# Side-chain replacements in a minibinder against a bacterial restriction endonuclease

The target was a bacterial restriction endonuclease.

Target sequence: MKGQLKFSPIEMNNQFSSLLRDRDWNESRVSYWVTRSEKLIRSTIPLSPDAQKKEIEAAGEEPIFSYNQTDFVKDRVAIEVQFGKYAFVAYDLFVKHLAFYVRDQIDVGIEILPMKSLQAEMSSGPGYYEGELYNVIRNGRGVPAVPLVMIGIAP

Starting minibinder: SELFLAAFSDGLFAPVSEDIKAILDLLRAIFKFRSVSLRIRIFIISKDKEFRFFFDSDDLEILEIEF

Predicted starting complex, target first:
Amino acid sequence: MKGQLKFSPIEMNNQFSSLLRDRDWNESRVSYWVTRSEKLIRSTIPLSPDAQKKEIEAAGEEPIFSYNQTDFVKDRVAIEVQFGKYAFVAYDLFVKHLAFYVRDQIDVGIEILPMKSLQAEMSSGPGYYEGELYNVIRNGRGVPAVPLVMIGIAP
Amino acid sequence: SELFLAAFSDGLFAPVSEDIKAILDLLRAIFKFRSVSLRIRIFIISKDKEFRFFFDSDDLEILEIEF
Repeated sequence: MKGQLKFSPIEMNNQFSSLLRDRDWNESRVSYWVTRSEKLIRSTIPLSPDAQKKEIEAAGEEPIFSYNQTDFVKDRVAIEVQFGKYAFVAYDLFVKHLAFYVRDQIDVGIEILPMKSLQAEMSSGPGYYEGELYNVIRNGRGVPAVPLVMIGIAP
Repeated sequence: SELFLAAFSDGLFAPVSEDIKAILDLLRAIFKFRSVSLRIRIFIISKDKEFRFFFDSDDLEILEIEF
């Protein structure tokens, strides 16, 4: 019954969250230290957070704490359910999923998106499956380096 | 379906196949509760491979696979 239904992003997020939590999908965080020195960033990315901090300090630079957090991680898989804003899809794919992959916490990132027909009925203006599919294909295989599963839904 | 599971049987995505199936069942439960039909598209991509599936209503037939 398309065009007759309004889909609340808050309600849909709550339903996904409740059902995923019930199935042992849990919040997870990766922490790291950044610095203004491009050279130190490149050399410290593969290190543990403690080693990153120590190397940055040893070089006389200020370490800045940062982290990425994903709400649904289980069995080396991360899920992002994105009914919020279109800009968050790129962040999920190229920052969050990649950060967990580089830290060897996941093997696959999953992104759940409305297809255009559903997106058009949502109040939040999320990214839509067809558009982000175009973006991912345009970037080419291996960008981001993390393997991806994109799921588009519509009534 | 068997074709969906076969696509994941021996690759990087084999461990995730059951999780994807669980997500599809979850999606069905959400949409069935609202008495709304459900269409699903899945695109899977890695460095070496890509796969494409779609499902219509409550029918989880795999209609397209691309390598």

All structures and effects on binding were computed, and none was measured.

## 1. S37K + R39D + S46D

Predicted affinity was lower for S37K + R39D + S46D than for its parent, the starting design. Binder R39 had paired backbones with target A154, S46 had rested on target P147, and S37 had been peripheral. The mutant could not be placed reliably, leaving the role of its altered charges unclear.

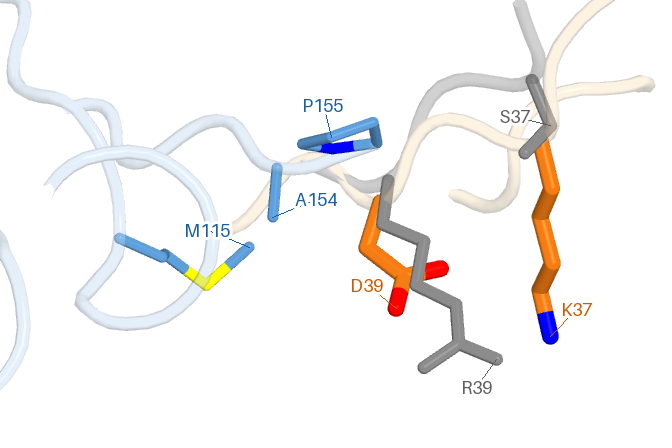
Binder R39D and S37K near target M115, A154 and P155, with old side chains gray, new ones orange and target residues blue. These views use one predicted model apiece and draw its polar contacts as dashes; the text follows the consensus of the predictions, so the two can differ.

## 2. I44W + D48Q

I44W + D48Q was predicted to weaken binding greatly. Binder I44, in the first strand, had lain against target V149, while D48 had made a backbone hydrogen bond to target R141. No dependable pose emerged, but tryptophan may have been too bulky beside the target's strand.

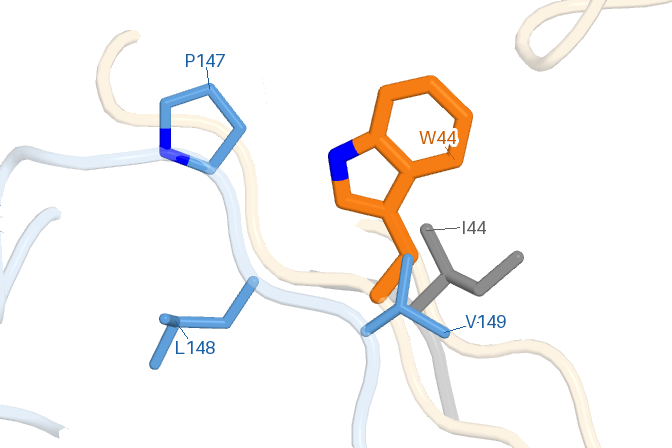
Binder I44W beside target P147, L148 and V149.

## 3. S37K + R39D + R41V

With S37K + R39D + R41V, predicted affinity fell. Binder K37 remained peripheral, D39 and V41 kept the backbone bonds to target A154 and G152, and V41 still met target M115 and Y129. The largely preserved contacts did not explain the decline, although removing two arginines changed the strand's charge considerably.

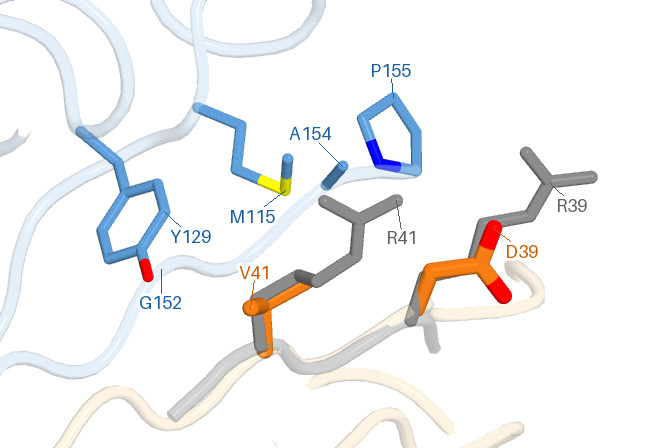
Binder R41V and R39D with target M115, Y129, G152 and A154.

## 4. L27F + F43M

The mutant L27F + F43M had lower predicted affinity. In the binder's second helix, F27 added target F83 and I112 to leucine's partners, F16 and I153. On the binder's strand, M43 retained target L133 and the backbone bond to M150 but lost Y129 and I137. Binder I23, F31 and I45 also lost packing, so the local gains may have been outweighed.

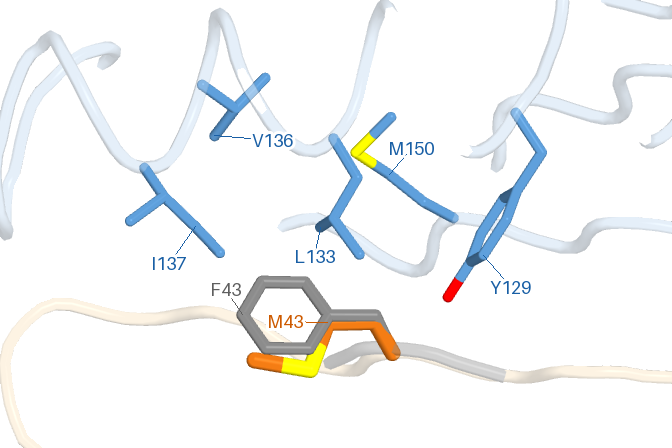
Binder F43M among target Y129, L133, I137 and M150.

## 5. V16W + L26I + L27E

Predicted affinity dropped sharply with V16W + L26I + L27E. Binder V16 had touched target V77, while L26 and L27 had covered target F16, L19, L20 and I153. The new arrangement was uncertain; burying a charge at position 27 and crowding the loop with tryptophan were both plausible costs.

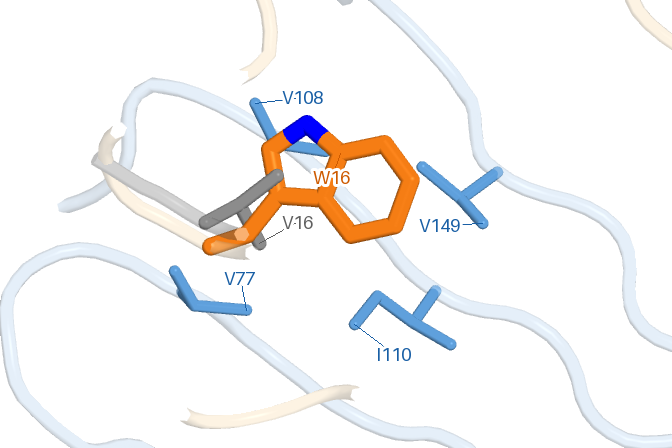
Binder V16W, overlaid on the parent's pose, near target V77, V108, I110 and V149.

## 6. L27Y + R39Y + R41V

Together, L27Y + R39Y + R41V were predicted to weaken binding. They altered both the helix facing target F16 and I153 and the strand paired with target G152 and A154. Tyrosine's hydroxyl may have suited the nonpolar site of binder L27 poorly, but no trustworthy structure was available to check this.

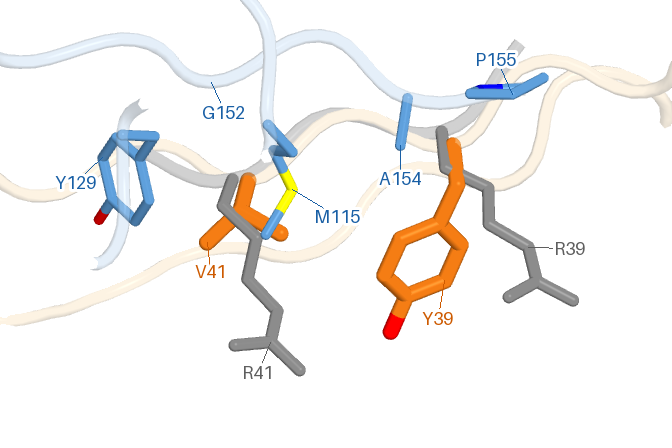
Binder R41V and R39Y alongside target M115, Y129, G152 and A154.

## 7. R39S + R41K

R39S + R41K gave much lower predicted affinity. Binder R39 had bonded to target A154, and R41 had lain across target M115 and Y129; the mutant's contacts were unresolved. A positive charge at position 41 was apparently insufficient to stand in for both arginines.

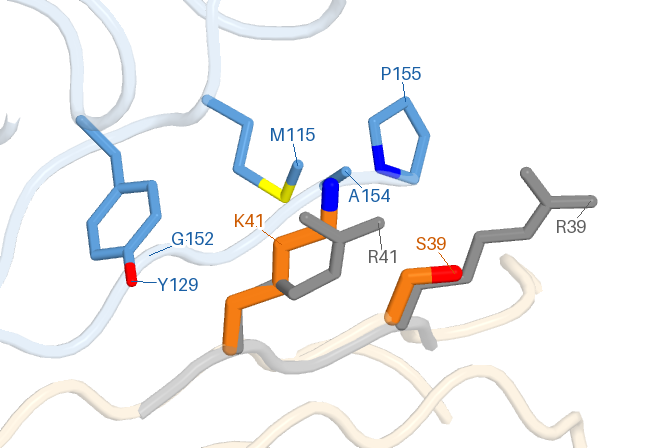
Binder R41K and R39S near target M115, Y129 and A154.

## 8. I45V + K47L

A large loss of predicted affinity followed I45V + K47L. In the loop after the binder's first strand, I45 had contacted target V136 and R141 and bonded to the L148 backbone, whereas K47 had only grazed the target. Without a reliable pose, reduced packing could not be distinguished from lost charge as the cause.

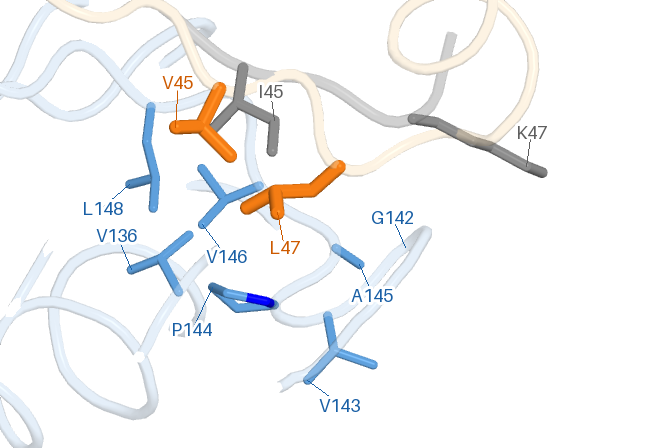
Binder K47L and I45V with target V136, G142 and L148.

## 9. L12I + L27Q

L12I + L27Q was predicted to weaken binding. Binder L12, in a loop, had no persistent partner, but L27 had nestled against target F16 and I153. A polar amide at that hydrophobic site seemed the likelier liability, though the mutant's placement remained doubtful.

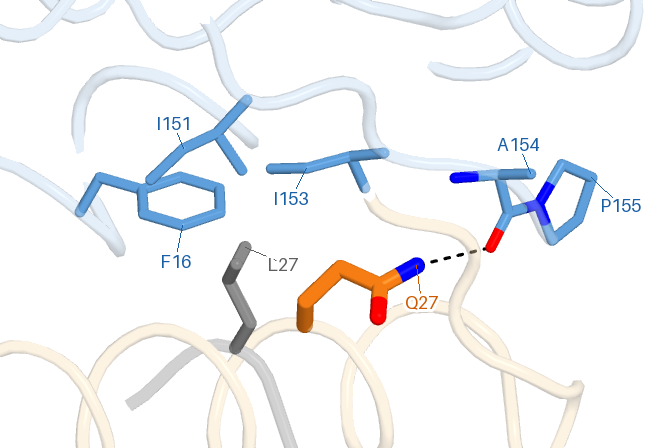
Binder L27Q near target F16, I151 and I153.

## 10. F13L + K47E

For F13L + K47E, predicted affinity was far lower. Binder loop residue F13 had spanned target V108, P147 and V149, and K47 had brushed target R141. The smaller leucine may have covered less surface, but with the complex poorly defined, the charge reversal could not be excluded.

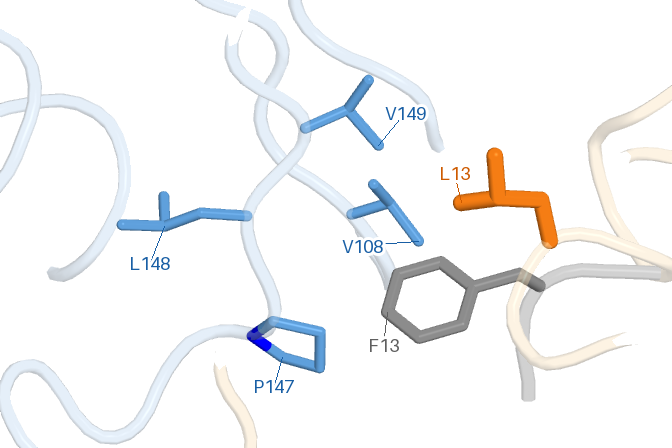
Binder F13L, superimposed on the parent's pose, beside target V108, P147 and V149.

## 11. R39L + F43L + S46Q

The replacements R39L + F43L + S46Q were predicted to weaken binding substantially. Binder R39 and S46 had met target A154 and P147, and between them F43 had reached target Y129, L133 and I137. The new contacts could not be established. As with methionine earlier, losing the aromatic ring may have left this patch poorly covered.

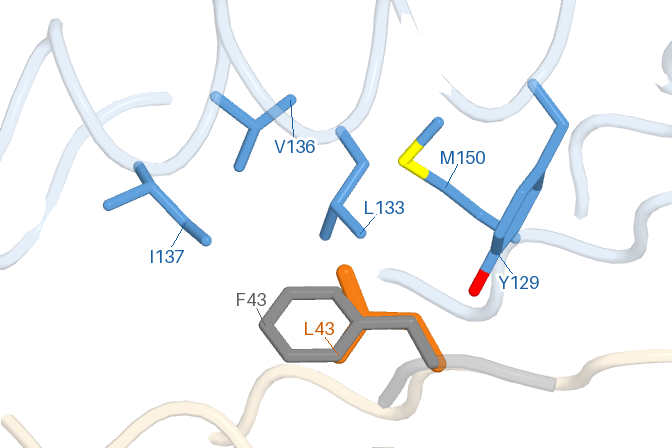
Binder F43L facing target Y129, L133 and I137.

## 12. A22E + L26I

Predicted affinity was higher with A22E + L26I, and this mutant became the parent. In the binder's second helix, A22 had made no lasting contact. E22 formed a salt bridge with target K74, hydrogen-bonded to W25 and leaned against R23. Binder I26 kept target F16, L19 and L20 and added R23, while binder L38 gained target I153.

Glutamate plausibly complemented the basic rim of the hydrophobic patch, although neither replacement was tested alone. L26I had also appeared in mutant 5, illustrating how a tolerable replacement can be hidden in an unfavorable combination.

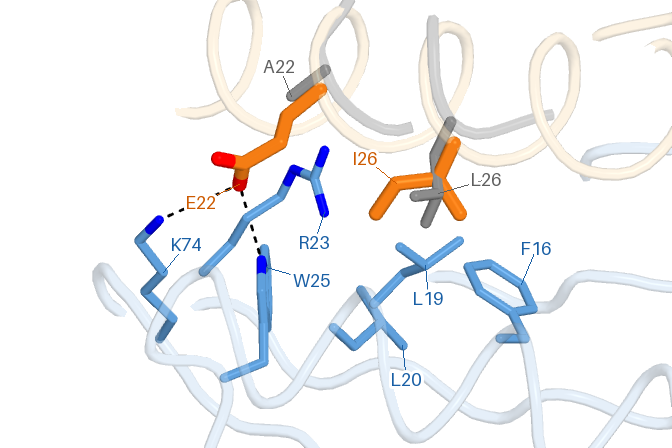
Binder L26I and A22E with target F16, L19, L20, R23, W25 and K74.

## 13. I23V + L38A + E50P

Against the new parent, I23V + L38A + E50P had much lower predicted affinity. Binder I23 had engaged target I79 and I110, L38 had met target I153, and E50 had formed a salt bridge with target R141. No clear pose resulted. Shorter side chains may have loosened packing, and proline may have distorted the binder's second strand.

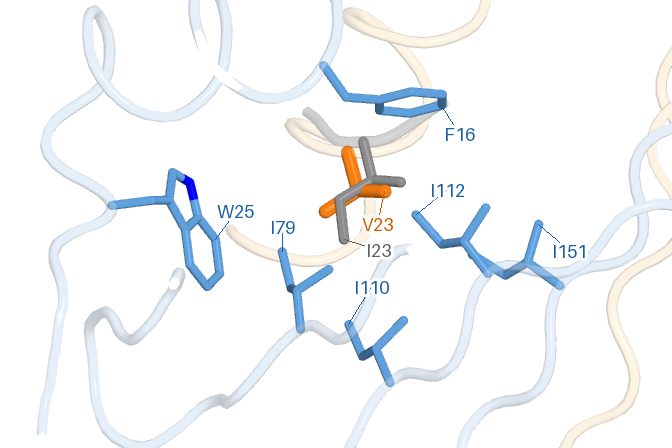
Binder I23V near target I79, I110, I112 and I151.

## 14. D19K + R41P + E50I

D19K + R41P + E50I was predicted to weaken binding severely. At binder position 19, lysine turned a like-charge encounter with target D75 into a salt bridge, but binder I50 lost the bridge to target R141. Binder P41 still contacted target M115 and Y129 and kept a backbone bond to G152. Because binder R34, L38 and S46 also lost contacts, the new ion pair was probably outweighed by wider disruption.

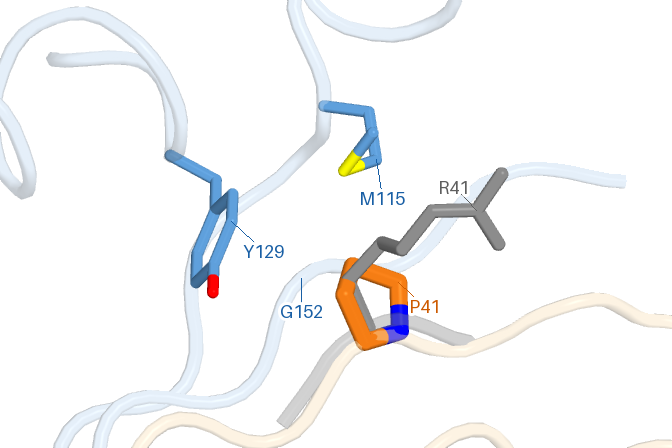
Binder R41P beside target M115, Y129 and G152.

## 15. L12Y + F33K + I45P

L12Y + F33K + I45P was predicted to strengthen binding and was carried forward. Binder Y12 gave up the parent's contact with target P147, and K33, like the phenylalanine before it, only skimmed target Q15. Binder P45 retained target V136 and L148 but lost R141 and the backbone bond to L148, consistent with proline's missing amide hydrogen.

Elsewhere, binder I23 gained target I112 and I151, E50 hydrogen-bonded to target Y129, and D19 no longer lay close to target D75. The benefit may therefore have come from resettling of the interface, since the local contacts did not explain it.

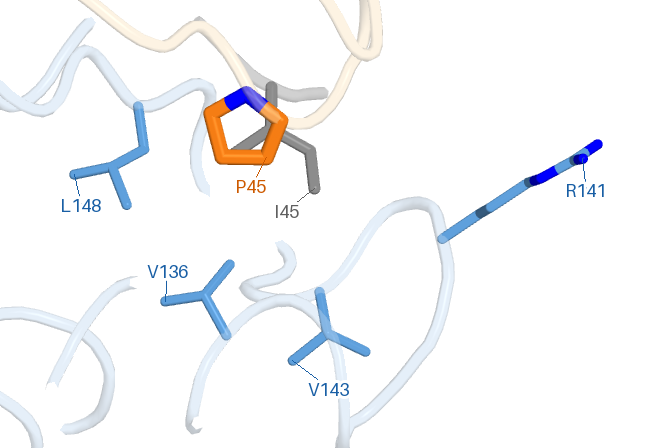
Binder I45P with target V136, R141 and L148.

## 16. I30F + R41V

I30F + R41V lowered predicted affinity steeply. Binder F30 kept target Q15 but exchanged F16 for M12, while V41 preserved arginine's contacts. Binder R34 lost its bond to the target K6 backbone, and binder I23 and F31 lost packing. The larger ring may have displaced the helix, though R41V could also have contributed.

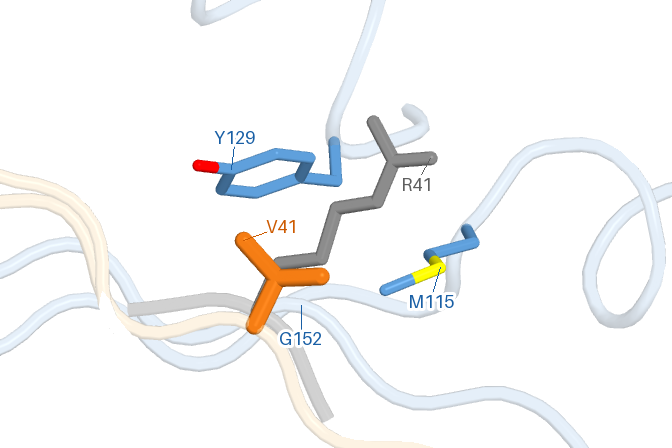
Binder R41V against target M115, Y129 and G152.

## What the predictions favored

The best design was mutant 15, carrying L12Y + A22E + L26I + F33K + I45P, with far higher predicted affinity than the start.

Final sequence: SELFLAAFSDGYFAPVSEDIKEILDILRAIFKKRSVSLRIRIFIPSKDKEFRFFFDSDDLEILEIEF

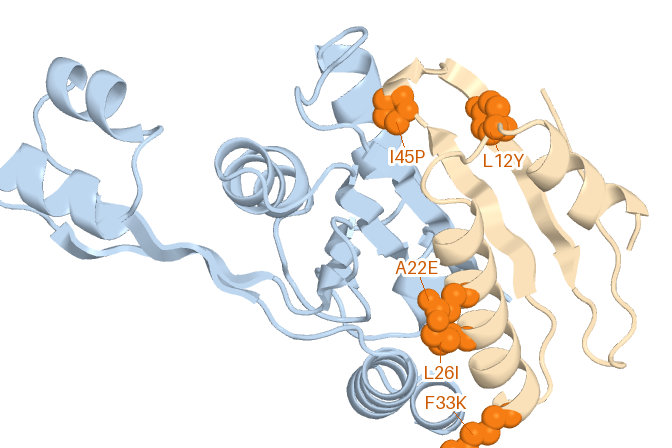
The final complex, with the target pale blue, the binder pale orange and side chains differing from the start as orange spheres.

The predictions favored a helix with a hydrophobic face and complementary charges at its edges. Aliphatic binder residues at 23, 26, 27 and 30, together with aromatic F31, covered the surface around target F16, I151 and I153. Acidic binder E22 paired with target R23 and K74, and basic binder R34 with target E11.

Alongside it, binder R39, R41 and F43 paired backbones with target A154, G152 and M150. The preferred strand kept both arginines and the aromatic ring, with nonpolar L38, I42 and I44 supplying further packing and proline accommodated in the following loop.

Because replacements always came in groups, the warnings remained tentative. The predictions argued against polar or aromatic residues at binder position 27, bulky rings at 16, 30 or 44, smaller side chains at 23 and 38, proline within the strands, and replacement of R39, R41 or F43.